Designing an antibody Fv against an antitoxin Xre/MbcA/ParS-like protein

The target is the antitoxin Xre/MbcA/ParS-like toxin-binding domain-containing protein from Gammaproteobacteria.

Target sequence: MQRRLKVRRFNAEESDRLFRLAAVYKAALDLFEDDTEATRLWLANPVYGLGNRRPLEMLATSAEAQAVLDLIGRLEHGVVA

Starting Fv, with each chain numbered sequentially: VH: QVQLQESGPGLVKPSETLSLTCTVSGFSIGFYFYHWVRQAPGKGLEWLGVIDPQGITRYNTPFTSRLTISVDTSKNQFSLKLSSVTAADTAVYYCARGRYRGPDHWGQGTLVTVSS VL: EIVLTQSPDFQSVTPKEKVTITCRASQSISSHLHWYQQKPDQSPKLLIKHASTLESGIPSRFSGSGSGTDFTLTINSLEAEDAATYYCQQHNKLPLTFGQGTKLEIK

The two are predicted to dock like this:
Amino acid sequence: MQRRLKVRRFNAEESDRLFRLAAVYKAALDLFEDDTEATRLWLANPVYGLGNRRPLEMLATSAEAQAVLDLIGRLEHGVVA
Amino acid sequence: QVQLQESGPGLVKPSETLSLTCTVSGFSIGFYFYHWVRQAPGKGLEWLGVIDPQGITRYNTPFTSRLTISVDTSKNQFSLKLSSVTAADTAVYYCARGRYRGPDHWGQGTLVTVSS
Amino acid sequence: EIVLTQSPDFQSVTPKEKVTITCRASQSISSHLHWYQQKPDQSPKLLIKHASTLESGIPSRFSGSGSGTDFTLTINSLEAEDAATYYCQQHNKLPLTFGQGTKLEIK
């Protein structure tokens, strides 16, 4: 019997949530240009553009995570004239 | 075009609070990051701080105890308050729009003199 | 904090000459450096972003180069309207800091 490596495997739902977390964190980190302290503060605190919800509490569904990503996109690019 | 215009009193007494407003026109303040930068007469540029439309701020270290930057999205304005001013705070104050780490569009600037 | 030191502080220059201004950072800032032009009684104007990218609307006689700690702004054929004070600014980390400025005057 092959020795099993100590690696936790995630089911599809757990993997999807981890992907959403990674995507949101990467987008926020890019928004704050690698300022990890500002990124953490923004993600962990209520944000007016998200109905005073914390971005980290918006990862349970793709729709919530997309709302966070859309807000970050608006802040990053600013305009569309 | 995006236009930024500083406004506020040009003369402030020592120990009082310097208060300025930047009005953004031609564009919603709900986008970009907003900066305050100052320049003492005959001197170079000094970054004061940055705010996003949701209220996340970062201040330059010497100012963390005296400086407040805030945003009022309903008026398309952001503001600066600097408490306990001295003559060393006499400067032209610029508001600017840009990315988190870089202004790219600047207002005209407004001179604030701290004097008795 | 990251200190930016420009050279020279002041230079009197003849039209059509090539002018070089340097900016040295106290630690590596990769290519996270902007150059601004400030004419008398005006606000600063962004010239070069990210060390070498010319901002839209800026004449091609301006160019920037460098990475790490040593950066250069070059004006290839100086024009009279280029008389101004030039500042470098690092955007590698907060607080944002500026060089002390280089004033160019036309002789």
């Amino acid at each position: 019997m092959q020795r099993r490596l100590k690696v936790r495997r995630f089911n599809a739902e757990e993997s999807d949530r981890l992907f959403r977390l990674a995507a949101v964190y990467k987008a926020a980190l890019d928004l704050f240009e690698d300022d990890t302290e500002a990124t953490r503060l923004w993600l962990a605190n209520p944000v007016y553009g998200l109905g005073n919800r914390r971005p980290l509490e918006m990862l349970a569904t793709s729709a919530e995570a997309q709302a966070v990503l859309d807000l970050i996109g608006r802040l990053e690019h600013g305009v569309v004239a | 075009q995006v236009q930024l215009q500083e406004s506020g009193p040009g003369l402030v007494k020592p120990s009082e609070t310097l208060s300025l407003t930047c009005t953004v026109s031609g564009f919603s303040i709900g986008f970009y990051f907003y900066h305050w930068v100052r320049q003492a007469p005959g001197k170079g540029l000094e970054w004061l701080g940055v705010i996003d439309p949701q209220g996340i701020t970062r201040y330059n270290t010497p100012f963390t105890s005296r400086l407040t930057i805030s945003v009022d999205t309903s008026k398309n304005q952001f503001s600066l308050k600097l408490s306990s001013v001295t003559a060393a705070d006499t400067a032209v104050y610029y508001c600017a729009r840009g990315r988190y780490r870089g202004p790219d569009h600047w207002g005209q600037g407004t001179l604030v003199t701290v004097s008795s | 904090e990251i200190v930016l030191t420009q050279s020279p502080d002041f230079q009197s220059v003849t039209p059509k000459e090539k002018v070089t201004i340097t900016c040295r950072a106290s630690q590596s800032i990769s290519s996270h450096l902007h150059w601004y032009q400030q004419k008398p009684d005006q606000s600063p104007k962004l010239l070069i972003k990210h060390a070498s990218t010319l901002e839209s609307g800026i004449p091609s006689r301006f160019s920037g180069s460098g990475s790490g700690t040593d950066f250069t702004l070059t004006i290839n054929s100086l024009e009279a309207e280029d008389a101004a004070t030039y500042y470098c600014q690092q955007h590698n980390k907060l607080p944002l800091t500026f060089g002390q400025g280089t004033k160019l005057e036309i002789k």

Every structure and binding outcome here is a computed prediction, with no laboratory measurement behind it.

1. Heavy F33 in CDR-H1 rests against target L31 and F32, while heavy R101 in CDR-H3 contacts target E33 and hydrogen-bonds to its backbone. What do heavy F33->L and R101->K do together? Result: The design ranks worse, and the starting Fv remains the current lead. No reliable pose emerges, so the new contacts are unknown. Leucine may cover the hydrophobic patch less well than an aromatic ring.

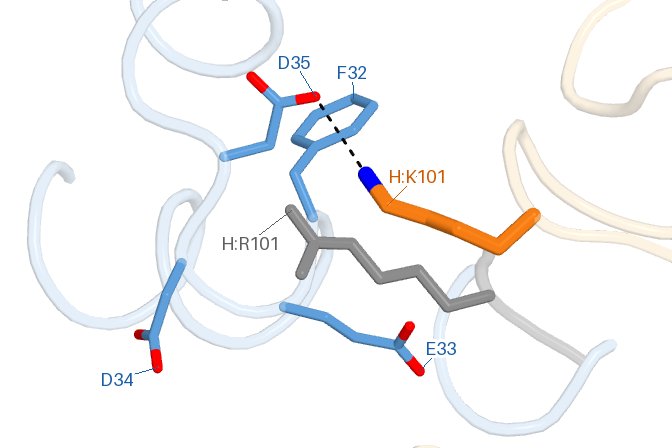
Heavy R101->K near target F32, E33, D34 and D35, with the old side chain gray, the new one orange and target residues blue. Dashes in these pictures mark polar contacts in a single prediction; the description keeps to bonds found in a majority of the models.

2. Heavy I29 has no steady contact with the target, and heavy R101 holds target E33. How does the pair heavy I29->V and R101->K fare? Result: Predicted affinity rises, and this becomes the current lead. Heavy K101 keeps the arginine's contacts and adds a hydrogen bond from its own backbone to target E33. That bond may help, though heavy V29, still without steady contact, could act through loop shape. Since lysine is acceptable here, suspicion in step 1 falls on heavy F33->L.

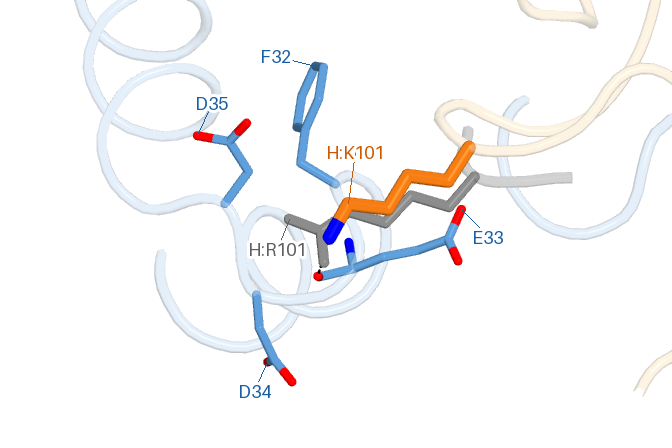
Heavy R101->K beside target F32, E33, D34 and D35.

3. Heavy R99 in CDR-H3 forms a salt bridge with target E33 and a hydrogen bond to the backbone of target E76. What follows from heavy R99->S? Result: Predicted affinity falls, so the mutation is dropped. Serine merely lies against target E76. Heavy K101 trades its hydrogen bonds to target E33 for one to the target D30 backbone and a salt bridge with target E76, and heavy F33 gains target L75. This rearrangement apparently cannot replace a long, positive side chain between acidic residues.

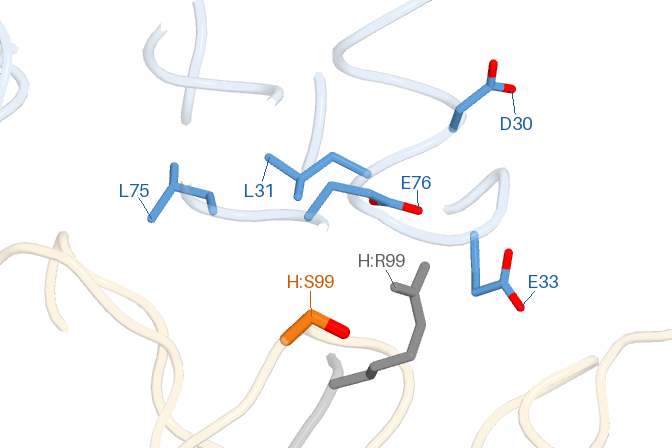
Heavy R99->S among target D30, L31, E33, L75 and E76.

4. Light I29 in CDR-L1 makes no lasting contact with the target. Does light I29->V matter? Result: The ranking is essentially unchanged, and the current lead stays. Valine makes no lasting contact either, which probably explains the indifference.

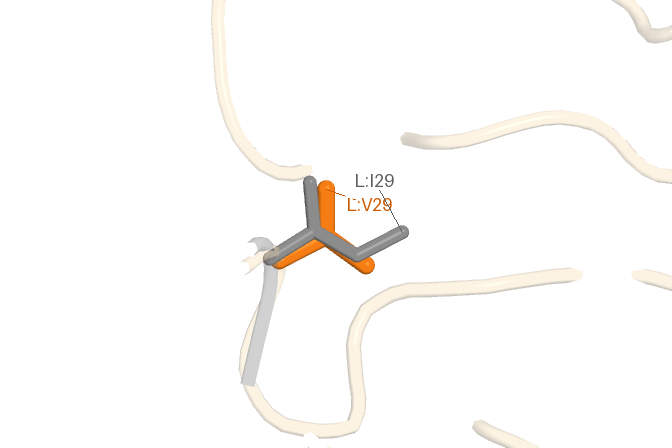
Light I29->V, with the old binder laid onto the new pose and no target residue near enough to draw.

5. Heavy F33 sits on target L31 and F32, and heavy K101 hydrogen-bonds to target E33. What about heavy F33->W with K101->R? Result: The pair is predicted to diminish binding and is set aside. The complex cannot be modelled with confidence. Tryptophan may be too bulky for the patch, or arginine may forfeit the extra backbone bond.

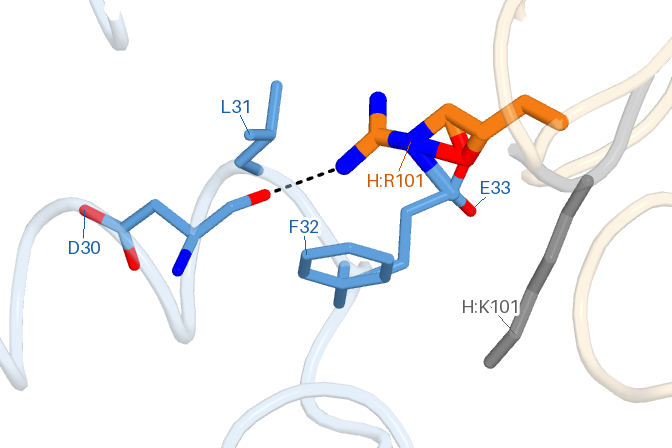
Heavy K101->R near target D30, L31, F32 and E33.

6. Heavy F31 in CDR-H1 grazes target L75. Heavy Y100 in CDR-H3 lies against target F32, D35 and A38 and hydrogen-bonds to that aspartate. What is the effect of heavy F31->I and Y100->R? Result: Predicted affinity is far lower, and neither mutation is kept. There is no trustworthy pose to inspect. Arginine might seem a good partner for target D35, but it probably cannot reproduce tyrosine's combination of ring packing and a well-placed hydroxyl. The isoleucine may also contribute.

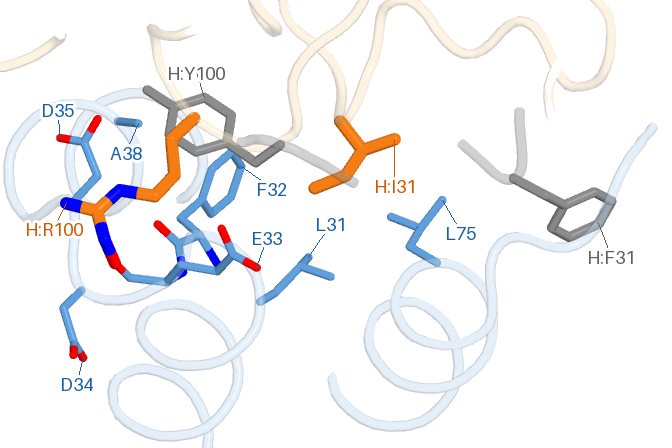
Heavy Y100->R and F31->I, with target residues including F32, D35, A38 and L75.

7. Heavy F31 only brushes target L75, and heavy D52 in CDR-H2 has marginal contact with target F32 and W42. How do heavy F31->W and D52->A compare with the current lead? Result: The design ranks better, and both mutations carry forward. Heavy W31 packs against target L71 and R74, heavy A52 settles on target F32, and heavy I56 gains target A38. Removing a charge beside aromatic residues plausibly helps, as might the larger ring, but their effects cannot be separated.

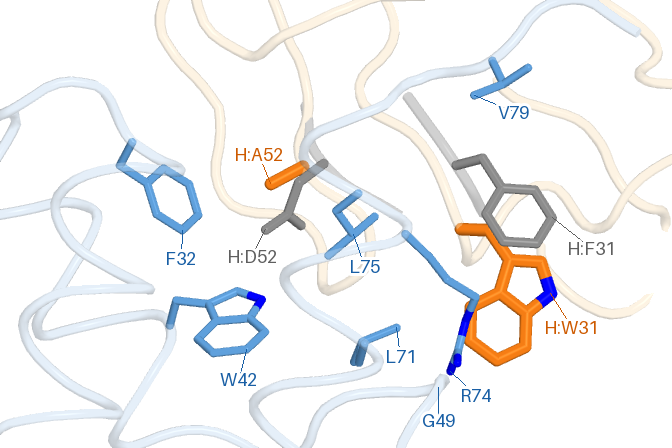
Heavy F31->W and D52->A, with target residues including F32, W42, L71 and R74.

8. Heavy W31 covers target L71 and R74, while heavy K101 makes backbone hydrogen bonds with target E33. What happens with heavy W31->T and K101->H? Result: Predicted affinity is lower, leaving the current lead in place. Threonine only skims target R74, L75 and V79. Histidine still contacts and hydrogen-bonds to target E33, but the backbone bonds are gone. Either loss could account for the decline.

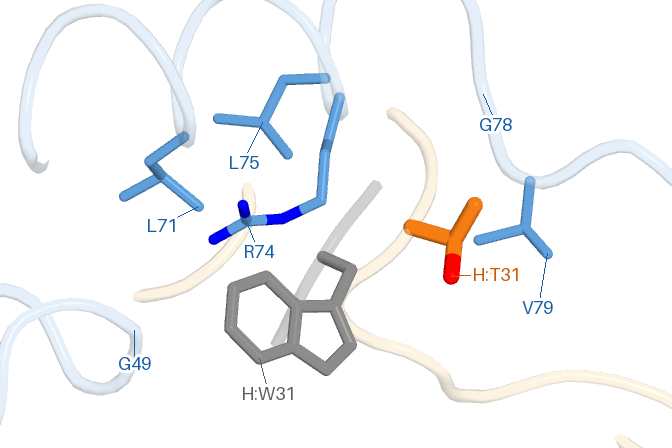
Heavy W31->T, with target residues including L71, R74, L75 and V79.

9. Heavy W31 still lies on target L71 and R74, and heavy G102 in CDR-H3 has no steady target partner. Where do heavy W31->F and G102->T leave the design? Result: They are predicted to boost binding, giving a new current lead. Heavy F31 lightly touches target L75, G78 and V79, heavy T102 makes no steady contact, and heavy I56 loses target A38. These contacts do not explain the gain. Threonine might stiffen the loop by replacing a flexible glycine.

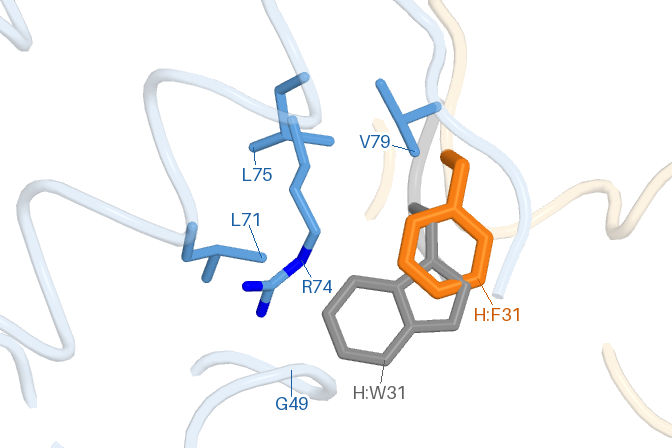
Heavy W31->F near target G49, L71, R74, L75 and V79.

10. Heavy R99 pairs with target E33 and bonds to the target E76 backbone, while heavy D104 in CDR-H3 lacks a steady contact. What comes of heavy R99->S with D104->W? Result: Predicted affinity holds about level, and the current lead is retained. Serine hydrogen-bonds to target E33, and tryptophan grazes target E76. Heavy F27 gains target G78, heavy F31 gains target R74, and heavy Y32 bonds to the target H77 backbone. These additions may offset the lost salt bridge.

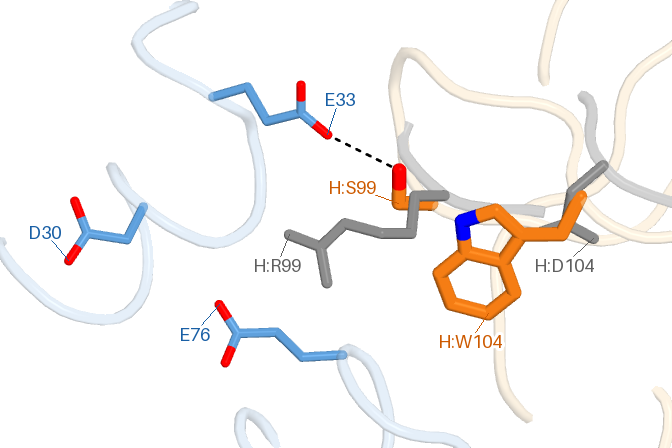
Heavy R99->S and D104->W near target D30, E33 and E76.

11. Heavy P53 in CDR-H2 leans on target L75. What does heavy P53->D do? Result: Predicted affinity is higher, and the mutation joins the current lead. Aspartate contacts target V47 and hydrogen-bonds to the backbone of target Y48. Heavy Q54 loses its contacts with target W42, and heavy R58 leaves target E37. The new bond, which proline's side chain cannot make, likely helps outweigh those losses.

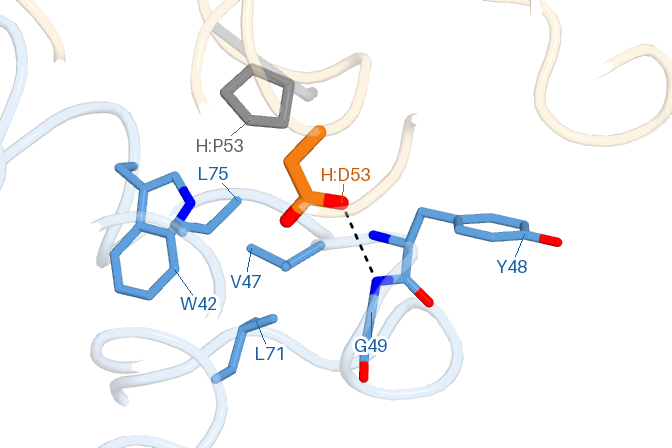
Heavy P53->D, with target residues including W42, V47, Y48 and L75.

12. Heavy F31 now rests on target V80, and heavy Y100 contacts target F32 and D35, hydrogen-bonding to the latter. How do heavy F31->Y and Y100->M fare? Result: The design ranks far worse and is discarded. Methionine keeps target F32 but loses D35, and heavy Y31 only brushes target R74 and L75. The pose shifts: heavy Q54 regains target W42, while the heavy D53 hydrogen bond and heavy framework T73 contact with target Y48 disappear. Losing the anchor on target D35 may be what unsettles the interface.

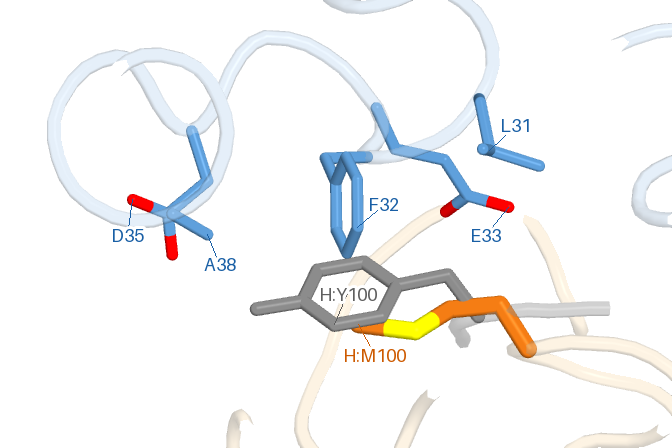
Heavy Y100->M beside target L31, F32, E33, D35 and A38.

13. Heavy F31 contacts target V80, and light L94 in CDR-L3 just reaches target D35. What follows from heavy F31->Q and light L94->R? Result: Predicted affinity falls, and the current lead stands. Light R94 forms a salt bridge with target D35, heavy D53 adds packing against target Y48, and heavy Q54 contacts target W42 and bonds to its backbone. Heavy Q31, however, only grazes target L75. The lost hydrophobic contact may cost more than these gains repay.

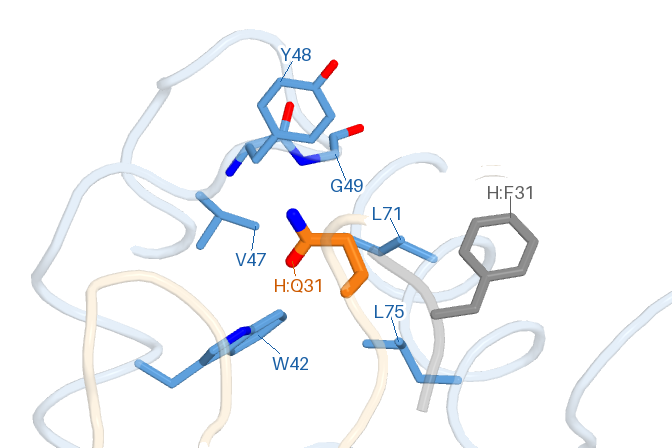
Heavy F31->Q, with the old binder laid onto the new pose, near target residues including W42, Y48 and L75.

14. Heavy D53 touches target V47 and bonds to the target Y48 backbone, while heavy Y100 engages target F32 and D35. What do heavy D53->Y and Y100->N bring? Result: The pair is predicted to diminish binding sharply and is not kept. Heavy Y53 lies against target V47, Y48 and L75 without the hydrogen bond. Heavy N100 contacts target F32 and bonds to its backbone but loses target D35. Giving up both original hydrogen bonds and the heavy Y100 ring probably outweighs the new contacts.

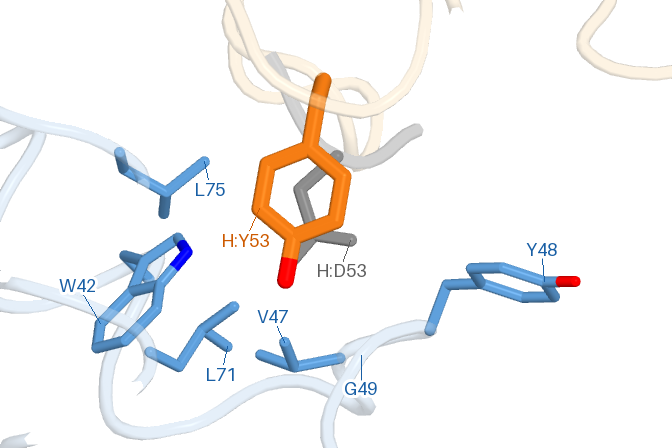
Heavy D53->Y, with target residues including V47, Y48 and L75.

15. Heavy F31 sits against target V80, and heavy G98 in CDR-H3 has no steady contact. What is the effect of heavy F31->T with G98->A? Result: The design ranks worse, and the current lead is unchanged. Threonine contacts target R74, G78 and V79, and alanine finds no steady partner. Heavy R58 gains a salt bridge with target E37, but the heavy K101 backbone loses its bond to target E33. The missing ring or a nudge to CDR-H3 could be responsible.

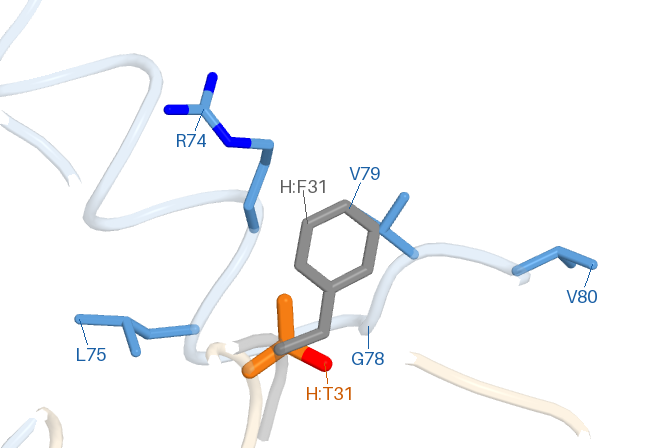
Heavy F31->T among target R74, L75, G78, V79 and V80.

The best design overall comes from step 11 and carries heavy I29->V, D52->A, P53->D, R101->K and G102->T. It ranks far better than the start, and its predicted interface is moderately confident.

Final sequence: VH: QVQLQESGPGLVKPSETLSLTCTVSGFSVGFYFYHWVRQAPGKGLEWLGVIADQGITRYNTPFTSRLTISVDTSKNQFSLKLSSVTAADTAVYYCARGRYKTPDHWGQGTLVTVSS VL: EIVLTQSPDFQSVTPKEKVTITCRASQSISSHLHWYQQKPDQSPKLLIKHASTLESGIPSRFSGSGSGTDFTLTINSLEAEDAATYYCQQHNKLPLTFGQGTKLEIK

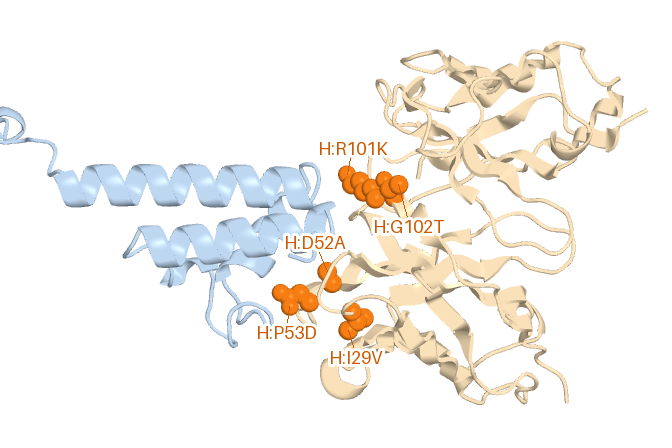
The whole final complex, with the target pale blue, the binder pale orange and side chains that differ from the start shown as orange spheres.

The predictions favor a heavy-chain interface that combines aromatic packing with hydrogen bonds to the target's backbone. In CDR-H3, they favor heavy Y100 across target F32 and D35, flanked by positive heavy R99 and K101 at target E76 and E33. In CDR-H1, they favor phenylalanine at heavy 33 against target L31 and F32 and, more tentatively, phenylalanine or tryptophan at heavy 31. In CDR-H2, they favor a small, uncharged residue at heavy 52 and aspartate at heavy 53 to bond with the target Y48 backbone, the only gain traced to a single mutation. Heavy Y32, Q54, I56, R58 and T73 also make contact but are untested.

The main thing to avoid is replacing heavy Y100: every design that does so ranks far worse, although each carries a second mutation. The predictions also discourage resizing heavy F33, placing threonine or glutamine at heavy 31, and removing heavy R99 without compensating contacts.